# A nanobody against a response regulatory domain

An exposed β-strand beside a helix poses a mixed chemical problem: backbone groups need hydrogen-bond partners, nonpolar side chains favor burial, and nearby polar residues must not be stripped of water without compensation. Such a site was presented by this target, a response regulatory domain-containing protein from an Acidobacteriota bacterium.

Target sequence: MQWLGPDIVAKYESSRWPVLLSVCPNLDRMQSREHALLAAGYVVASASTLTAAKEMSQLCQFDIVLLDHECASDDGAKSIQQHHVSVLLESGTTERQLLSHLSQLLQVASASAAVH

Starting nanobody: QVQLVESGGGSVQAGGSLRLSCAASGKIISNYPMGWFRQAPGKEREGVAALIRFSGITYYADSVKGRFTVSLDNAKNTVYLQMNSLKPEDTALYYCAALRPVLSPEGLSLVPEYWGQGTQVTVSA

Modelled complex:
Amino acid sequence: MQWLGPDIVAKYESSRWPVLLSVCPNLDRMQSREHALLAAGYVVASASTLTAAKEMSQLCQFDIVLLDHECASDDGAKSIQQHHVSVLLESGTTERQLLSHLSQLLQVASASAAVH
Amino acid sequence: QVQLVESGGGSVQAGGSLRLSCAASGKIISNYPMGWFRQAPGKEREGVAALIRFSGITYYADSVKGRFTVSLDNAKNTVYLQMNSLKPEDTALYYCAALRPVLSPEGLSLVPEYWGQGTQVTVSA
Repeated sequence: MQWLGPDIVAKYESSRWPVLLSVCPNLDRMQSREHALLAAGYVVASASTLTAAKEMSQLCQFDIVLLDHECASDDGAKSIQQHHVSVLLESGTTERQLLSHLSQLLQVASASAAVH
Repeated sequence: QVQLVESGGGSVQAGGSLRLSCAASGKIISNYPMGWFRQAPGKEREGVAALIRFSGITYYADSVKGRFTVSLDNAKNTVYLQMNSLKPEDTALYYCAALRPVLSPEGLSLVPEYWGQGTQVTVSA
């Protein structure tokens, strides 16, 4: 699955759910990661190159870009990092750890503000 | 381009209050987690407070819990640090920072990527 079309943007605007762009050069890891994110309920599109990711970001607005460690140091990533909040996924991070830590990052603000 | 401008520093007697402001520019910066750091003379720079803008979750150093409050005005793209019950040990140069999230086997880290120039806070006994 190379990317999701405009339906992702419409769902994000109506649900307040963050729309994710996952960039991963390893196709097996990209697909497995996308499956895990979709199963957890996220709205996500995936790209296997920074060129594809840039093109997708011109078609859809993404809240967060997940950058695999294999692409994060590439000069092409600088453009994405300047225009998007990017999250670096370091080597060795499991899908379970990704989901757990991403959930910590993206929890709904209104409920958390009320606790304080 | 990302720019962070702190203001609101000054001198105050112990027990007093100050509110620091950090005005951020750039559409991208409005979504970044933000933090306040400080550096006292002869000490290393330390984290004071952080705000995860997506969730509204806040973090505080133990030394400031209950006295400092971080908050956000989205319309002005400005983050505040309200400092109450100030102590002489709060004297420091205070910095605002935009934080890049890093996910690793160790957990979620918030790494300063963009810094302001700092604003001085001086608390006299």

Every structure and every effect on binding described here was computed rather than measured. Residues are numbered sequentially along each chain, not by an antibody convention.

In the starting model, the binder's CDR3 loop ran along the target strand at Val87–Leu89 and reached the helix bearing His101, Gln104 and Leu105. Each variant carried one mutation and was compared with the running best, initially the starting nanobody.

## The CDR3 tip and neighboring CDR1

With Pro105→Ser, the binder was expected to bind far less tightly. The proline had rested against target Gly92 and Thr93, whereas the serine variant could not be placed reliably. The ring may have both supplied nonpolar surface and fixed the bend of the loop.

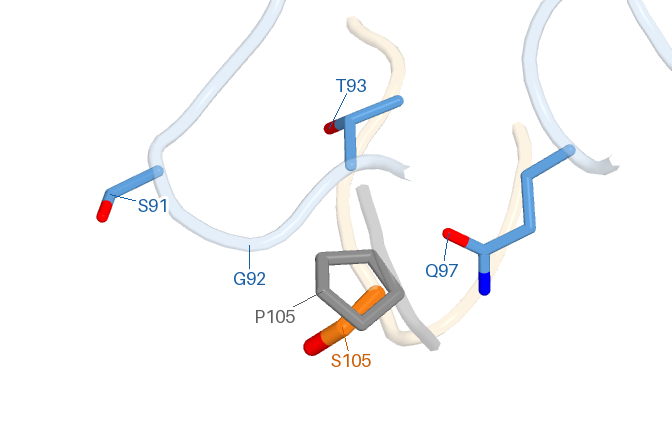
Binder Pro105→Ser near target Gly92 and Thr93, with the old side chain gray, the new one orange and target residues blue. Throughout, dashed lines are the polar contacts of just the one model drawn; a bond that most other predictions lack is treated as absent in the text.

Once Leu108→Ile was made, the binder was predicted to grip the target more tightly than the running best did. Isoleucine kept leucine's contacts with target Gln104 and Leu105 and added His101, suggesting that its branching suited this helical face. The pose also shifted, bringing binder Ile29 against target His84 and Val85, and binder Phe54 against target Leu105. This variant became the running best.

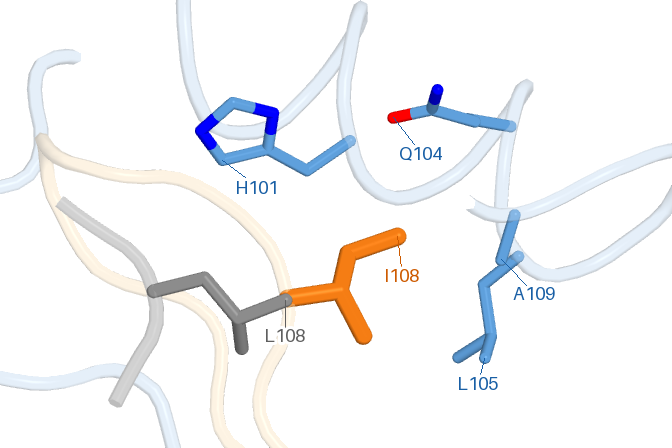
Binder Leu108→Ile beside target His101, Gln104 and Leu105.

The modelled interaction of the Ile28→Thr variant lost a great deal of strength against the running best. This CDR1 isoleucine had only grazed target Gln82, yet with the smaller, more polar threonine no dependable complex emerged. So slight a contact did not explain the loss.

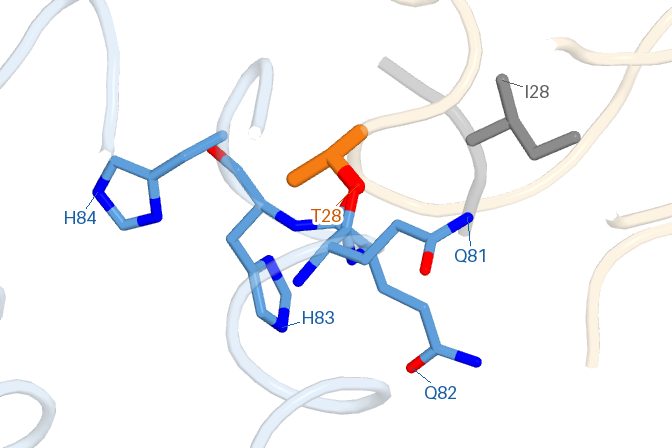
Binder Ile28→Thr, laid onto the earlier design's pose, near target Gln82 and His83.

With Ser104→Gln, much weaker binding was expected. The serine had lain against target Glu90 while its backbone hydrogen-bonded to target His101. The glutamine variant had no well-defined placement, perhaps because a long side chain could not be accommodated in this part of the loop.

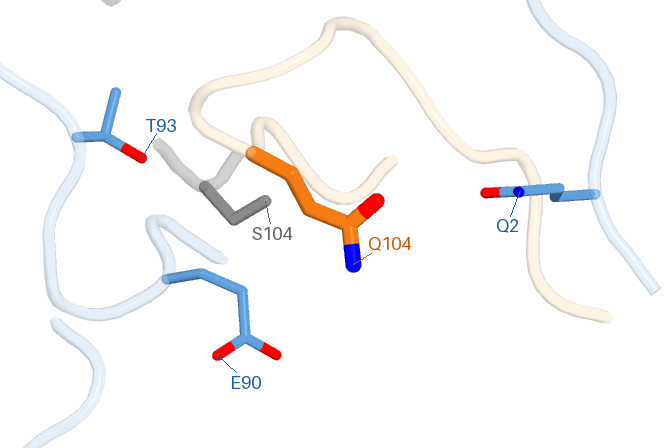
Binder Ser104→Gln near target Glu90 and Thr93.

After Leu103→Arg, the predicted grip was far looser. The leucine had nestled among target Val87, Leu89, His101 and Leu102, with its backbone hydrogen-bonded to target Leu88, Glu90 and Thr93. With arginine, the binding mode became uncertain. Burying a charge in this largely nonpolar pocket was probably too costly.

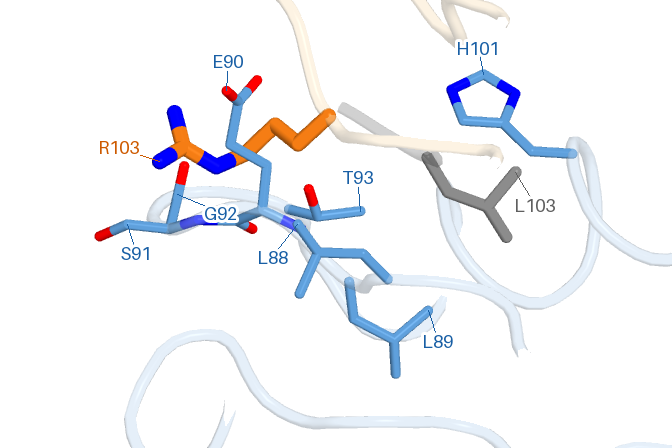
Binder Leu103→Arg, laid onto the earlier design's pose, near target Leu89, Thr93 and His101.

## CDR3 along the strand and its adjoining loop

The computed interaction of the Arg100→Val variant gained strength over the running best. Arginine had merely brushed target Leu67, Gln81, Ser86 and Leu88, whereas valine sat firmly against Leu88, a plausible match of two nonpolar side chains. The pose shifted as well: binder Tyr32 formed hydrogen bonds to the target backbone at Gln81, His84 and Ser86, and binder Ile29 left target His83–Val85. The mutation was carried forward alongside Ile108.

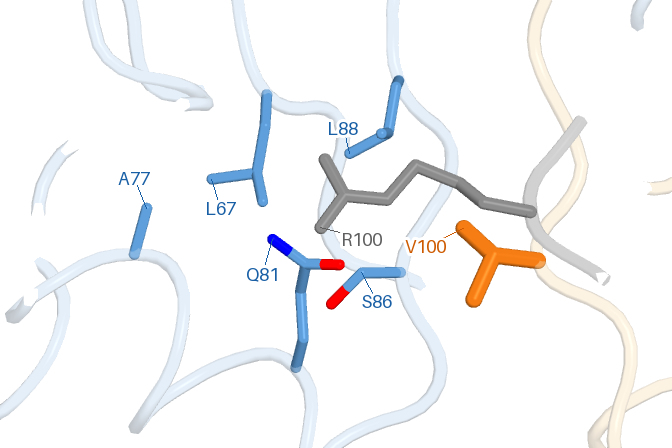
Binder Arg100→Val near target Leu67, Gln81, Ser86 and Leu88.

With Pro105→Gly, the binder was expected to bind far less tightly. Proline's close fit against target Gly92 and Thr93 gave way to glancing contacts with Thr93, Gln97 and His101. An unfavorable approach between binder Glu106 and target Glu90 disappeared, but evidently did not compensate. Like serine, glycine probably lacked the ring's rigidity and contact surface.

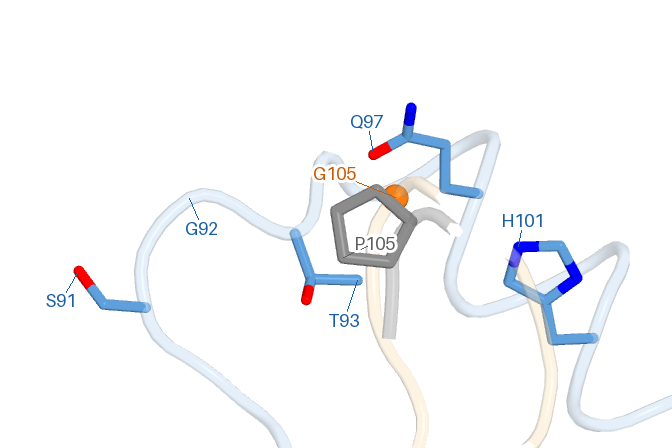
Binder Pro105→Gly near target Gly92, Thr93, Gln97 and His101.

Once Pro101→Val was made, the binder was predicted to hold the target more tightly. Both residues touched target Val87 and Leu105 and paired through the backbone with target Leu88, so the local contacts did not explain the gain. A β-branched residue may better suit an extended strand. In the shifted pose, binder Val2 and Asn31 engaged target Gln82, and Asn31 also met His83, while binder Tyr32 lost its hydrogen bonds to target Gln81 and His84 and its contact with Val85. The running best now carried Val100, Val101 and Ile108.

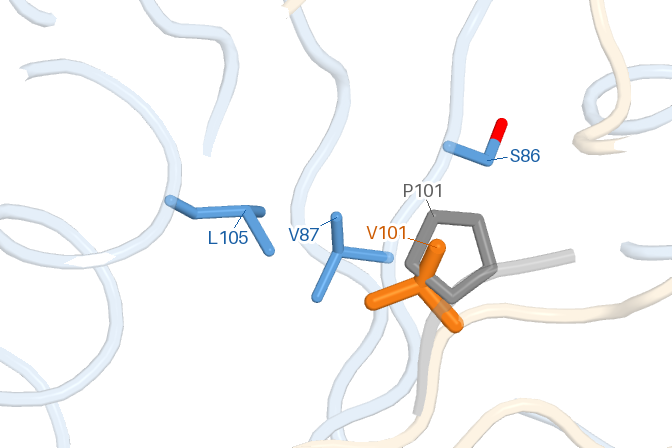
Binder Pro101→Val beside target Ser86, Val87 and Leu105.

## The return of CDR3 past the helices

The modelled interaction of the Gly107→Trp variant lost strength against the running best. Glycine had lightly touched target His101; tryptophan instead reached target Leu4, and the backbone of binder Pro105 gained a hydrogen bond to target Gln97. These additions did not account for a loss, but the loop may have depended on glycine's small size or backbone freedom.

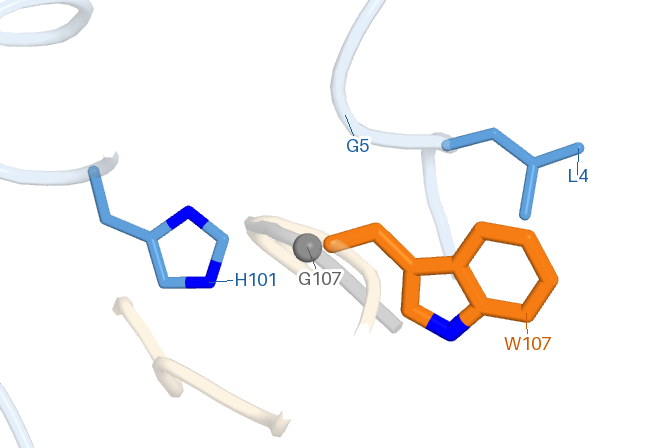
Binder Gly107→Trp near target Leu4, Gly5 and His101.

With Glu113→Trp, far weaker binding was expected. Glutamate had only skirted target Lys78 and Gln81, and tryptophan pressed against both. Elsewhere, binder Val102 met target Glu90 and binder Val2 left target Gln82. Covering polar groups with a large ring, while removing a negative charge near the lysine, probably cost more than the added contact returned.

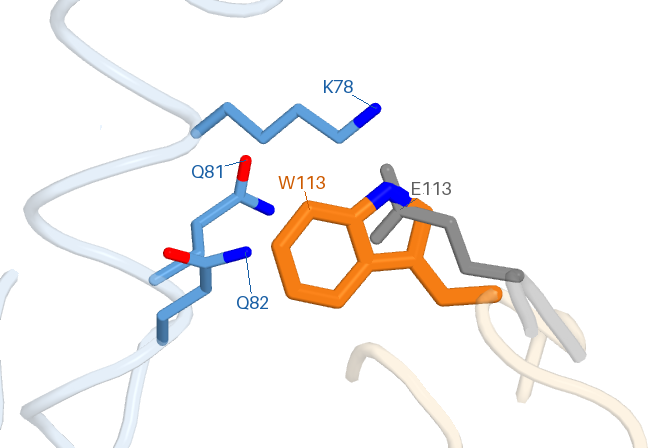
Binder Glu113→Trp beside target Lys78, Gln81 and Gln82.

After Ile108→Phe, the predicted grip was about as tight as that of the running best. Phenylalanine retained target Gln104 and Leu105 but lost His101, which instead hydrogen-bonded to the binder backbone at Pro105 and Gly107. These changes may have offset each other, and isoleucine was retained.

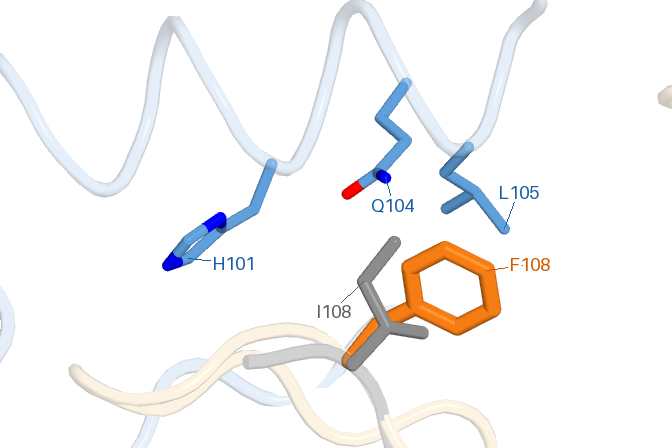
Binder Ile108→Phe against target His101, Gln104 and Leu105.

The computed interaction of the Ile108→Pro variant was much weaker. Proline touched target His101 but no longer reached Gln104 or Leu105, despite new contacts of binder Ala50 with target Trp3 and binder Val102 with target Glu90. Leucine, isoleucine and phenylalanine had all reached that pair on the helix, suggesting that covering it mattered, although proline might also have distorted the loop.

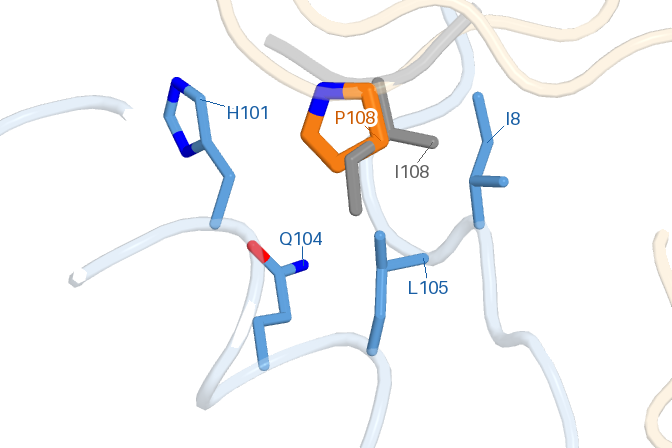
Binder Ile108→Pro near target His101, Gln104 and Leu105.

## CDR1 and the strand-facing residues

With Asn31→Tyr, the binder was expected to bind about as tightly as before. Asparagine had hydrogen-bonded to the backbone of target Gln82 and touched His83 and His84. Tyrosine gave up the bond but lay against all of these residues, and binder Val102 met target Glu90. Broader contact apparently balanced the lost bond, and asparagine stayed.

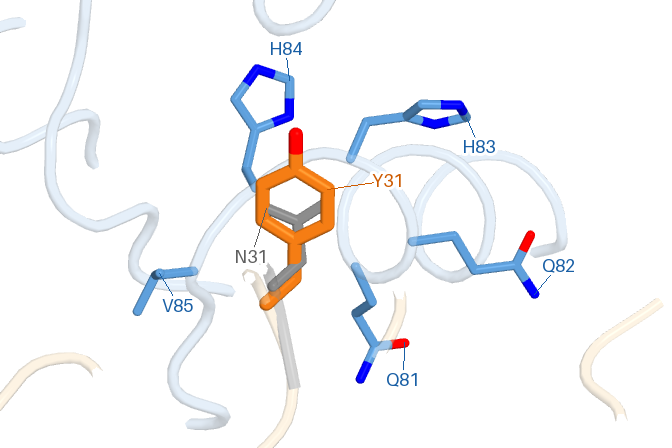
Binder Asn31→Tyr beside target Gln82, His83 and His84.

Once Val100→Ala was made, the predicted hold on the target loosened. Alanine only brushed target Gln81 and Leu88, although binder Val102 gained contact with target Glu90. Together with the arginine result, this suggested that position 100 needed a nonpolar side chain large enough to cover Leu88.

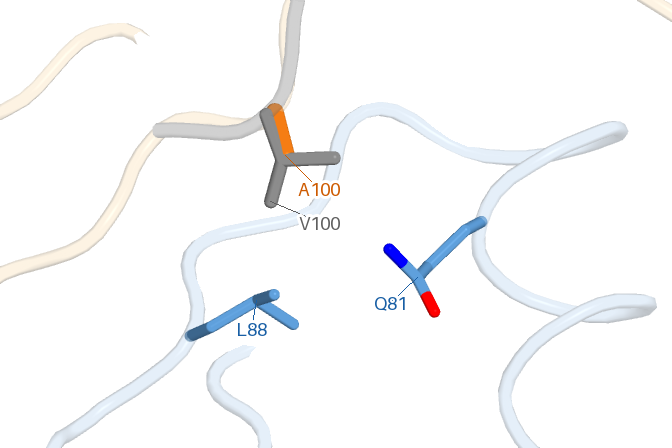
Binder Val100→Ala near target Gln81 and Leu88.

The modelled interaction of the Val101→Ile variant roughly kept the strength of the running best. Isoleucine preserved the contacts with target Val87 and Leu105 and the backbone pairing with Leu88, while binder Val2 left target Gln82. The tie was consistent with a preference for β-branching, with no evident benefit from the extra carbon. Valine remained.

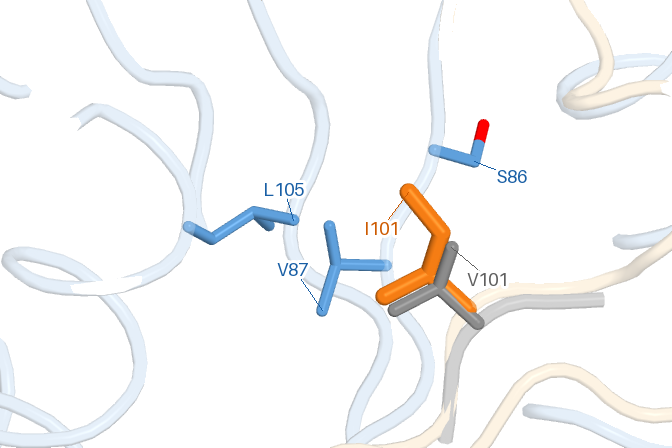
Binder Val101→Ile beside target Ser86, Val87 and Leu105.

With Ser104→Thr, binding was expected to be essentially unchanged. Threonine kept the contact with target Glu90 and the backbone hydrogen bond to target His101. Binder Pro105 gained a backbone hydrogen bond to target Gln97, and binder Val2 left target Gln82. The site seemed to accept either short hydroxyl-bearing residue, unlike the longer glutamine, and serine was kept.

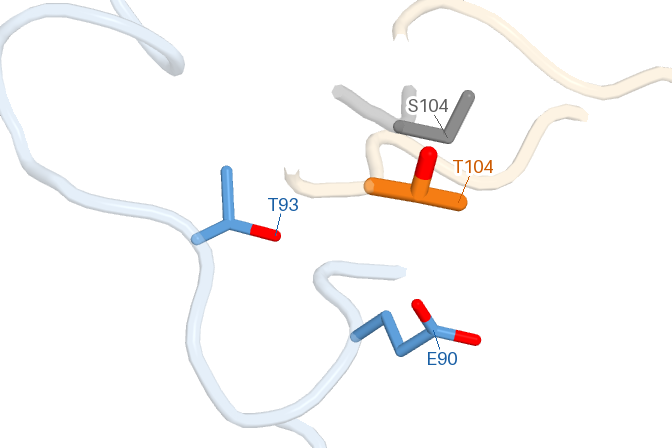
Binder Ser104→Thr near target Glu90 and Thr93.

After Tyr32→Trp, the binder was predicted to grip more loosely. Tyrosine had contacted target Gln81 and Gln82, but tryptophan kept only Gln81. The pose shifted, detaching binder Val2 and Asn31 from target Gln82 and Asn31 from His83, while binder Tyr59 met target Gly5 and binder Val102 met target Glu90. The larger ring probably unseated CDR1, and the mutation was not kept.

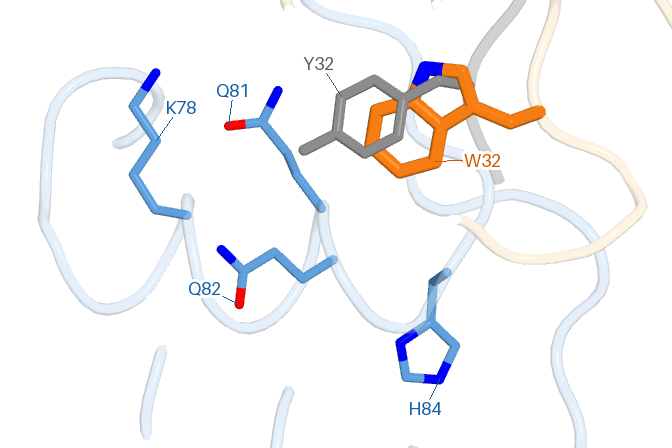
Binder Tyr32→Trp near target Gln81, Gln82 and His84.

## The whole interface

The best design overall combined Arg100→Val, Pro101→Val and Leu108→Ile. It was predicted to bind far more tightly than the starting nanobody, with a confidently modelled interface.

Final nanobody: QVQLVESGGGSVQAGGSLRLSCAASGKIISNYPMGWFRQAPGKEREGVAALIRFSGITYYADSVKGRFTVSLDNAKNTVYLQMNSLKPEDTALYYCAALVVVLSPEGISLVPEYWGQGTQVTVSA

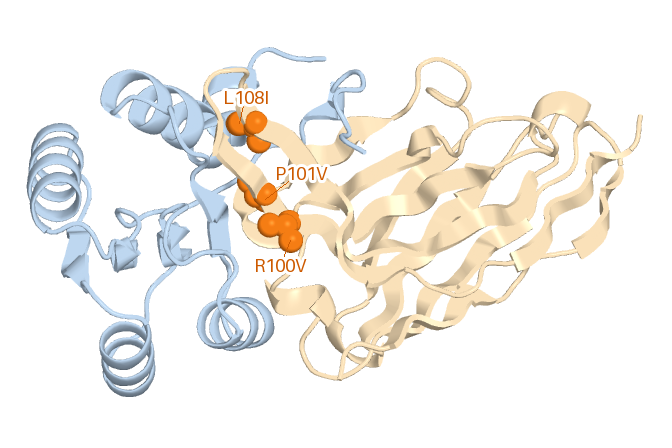
The final complex, with the target pale blue, the binder pale orange and the side chains that differ from the start as orange spheres.

The predictions favored a CDR3 that paired its backbone with target Leu88 and Glu90 and covered the adjacent nonpolar surface. On the binder, this meant valine at 100 against target Leu88, valine or isoleucine at 101 against target Val87 and Leu105, and leucine at 103 between the strand and helix. Binder position 108 favored isoleucine or phenylalanine over target Gln104 and Leu105.

Around this core, the models preferred serine or threonine at binder position 104, proline at 105 and glycine at 107. At the polar edge formed by target Lys78 and Gln81–His84, they favored keeping binder Ile28, Tyr32 and Glu113, and accepted asparagine or tyrosine at 31.

The choices to avoid, by these predictions, were arginine at binder positions 100 and 103, alanine at 100, proline at 101 or 108, glutamine at 104, serine or glycine at 105, and threonine at 28. Tryptophan was disfavored at 32, 107 and 113, even where it added contact: this target appeared to reward a close chemical fit over bulk.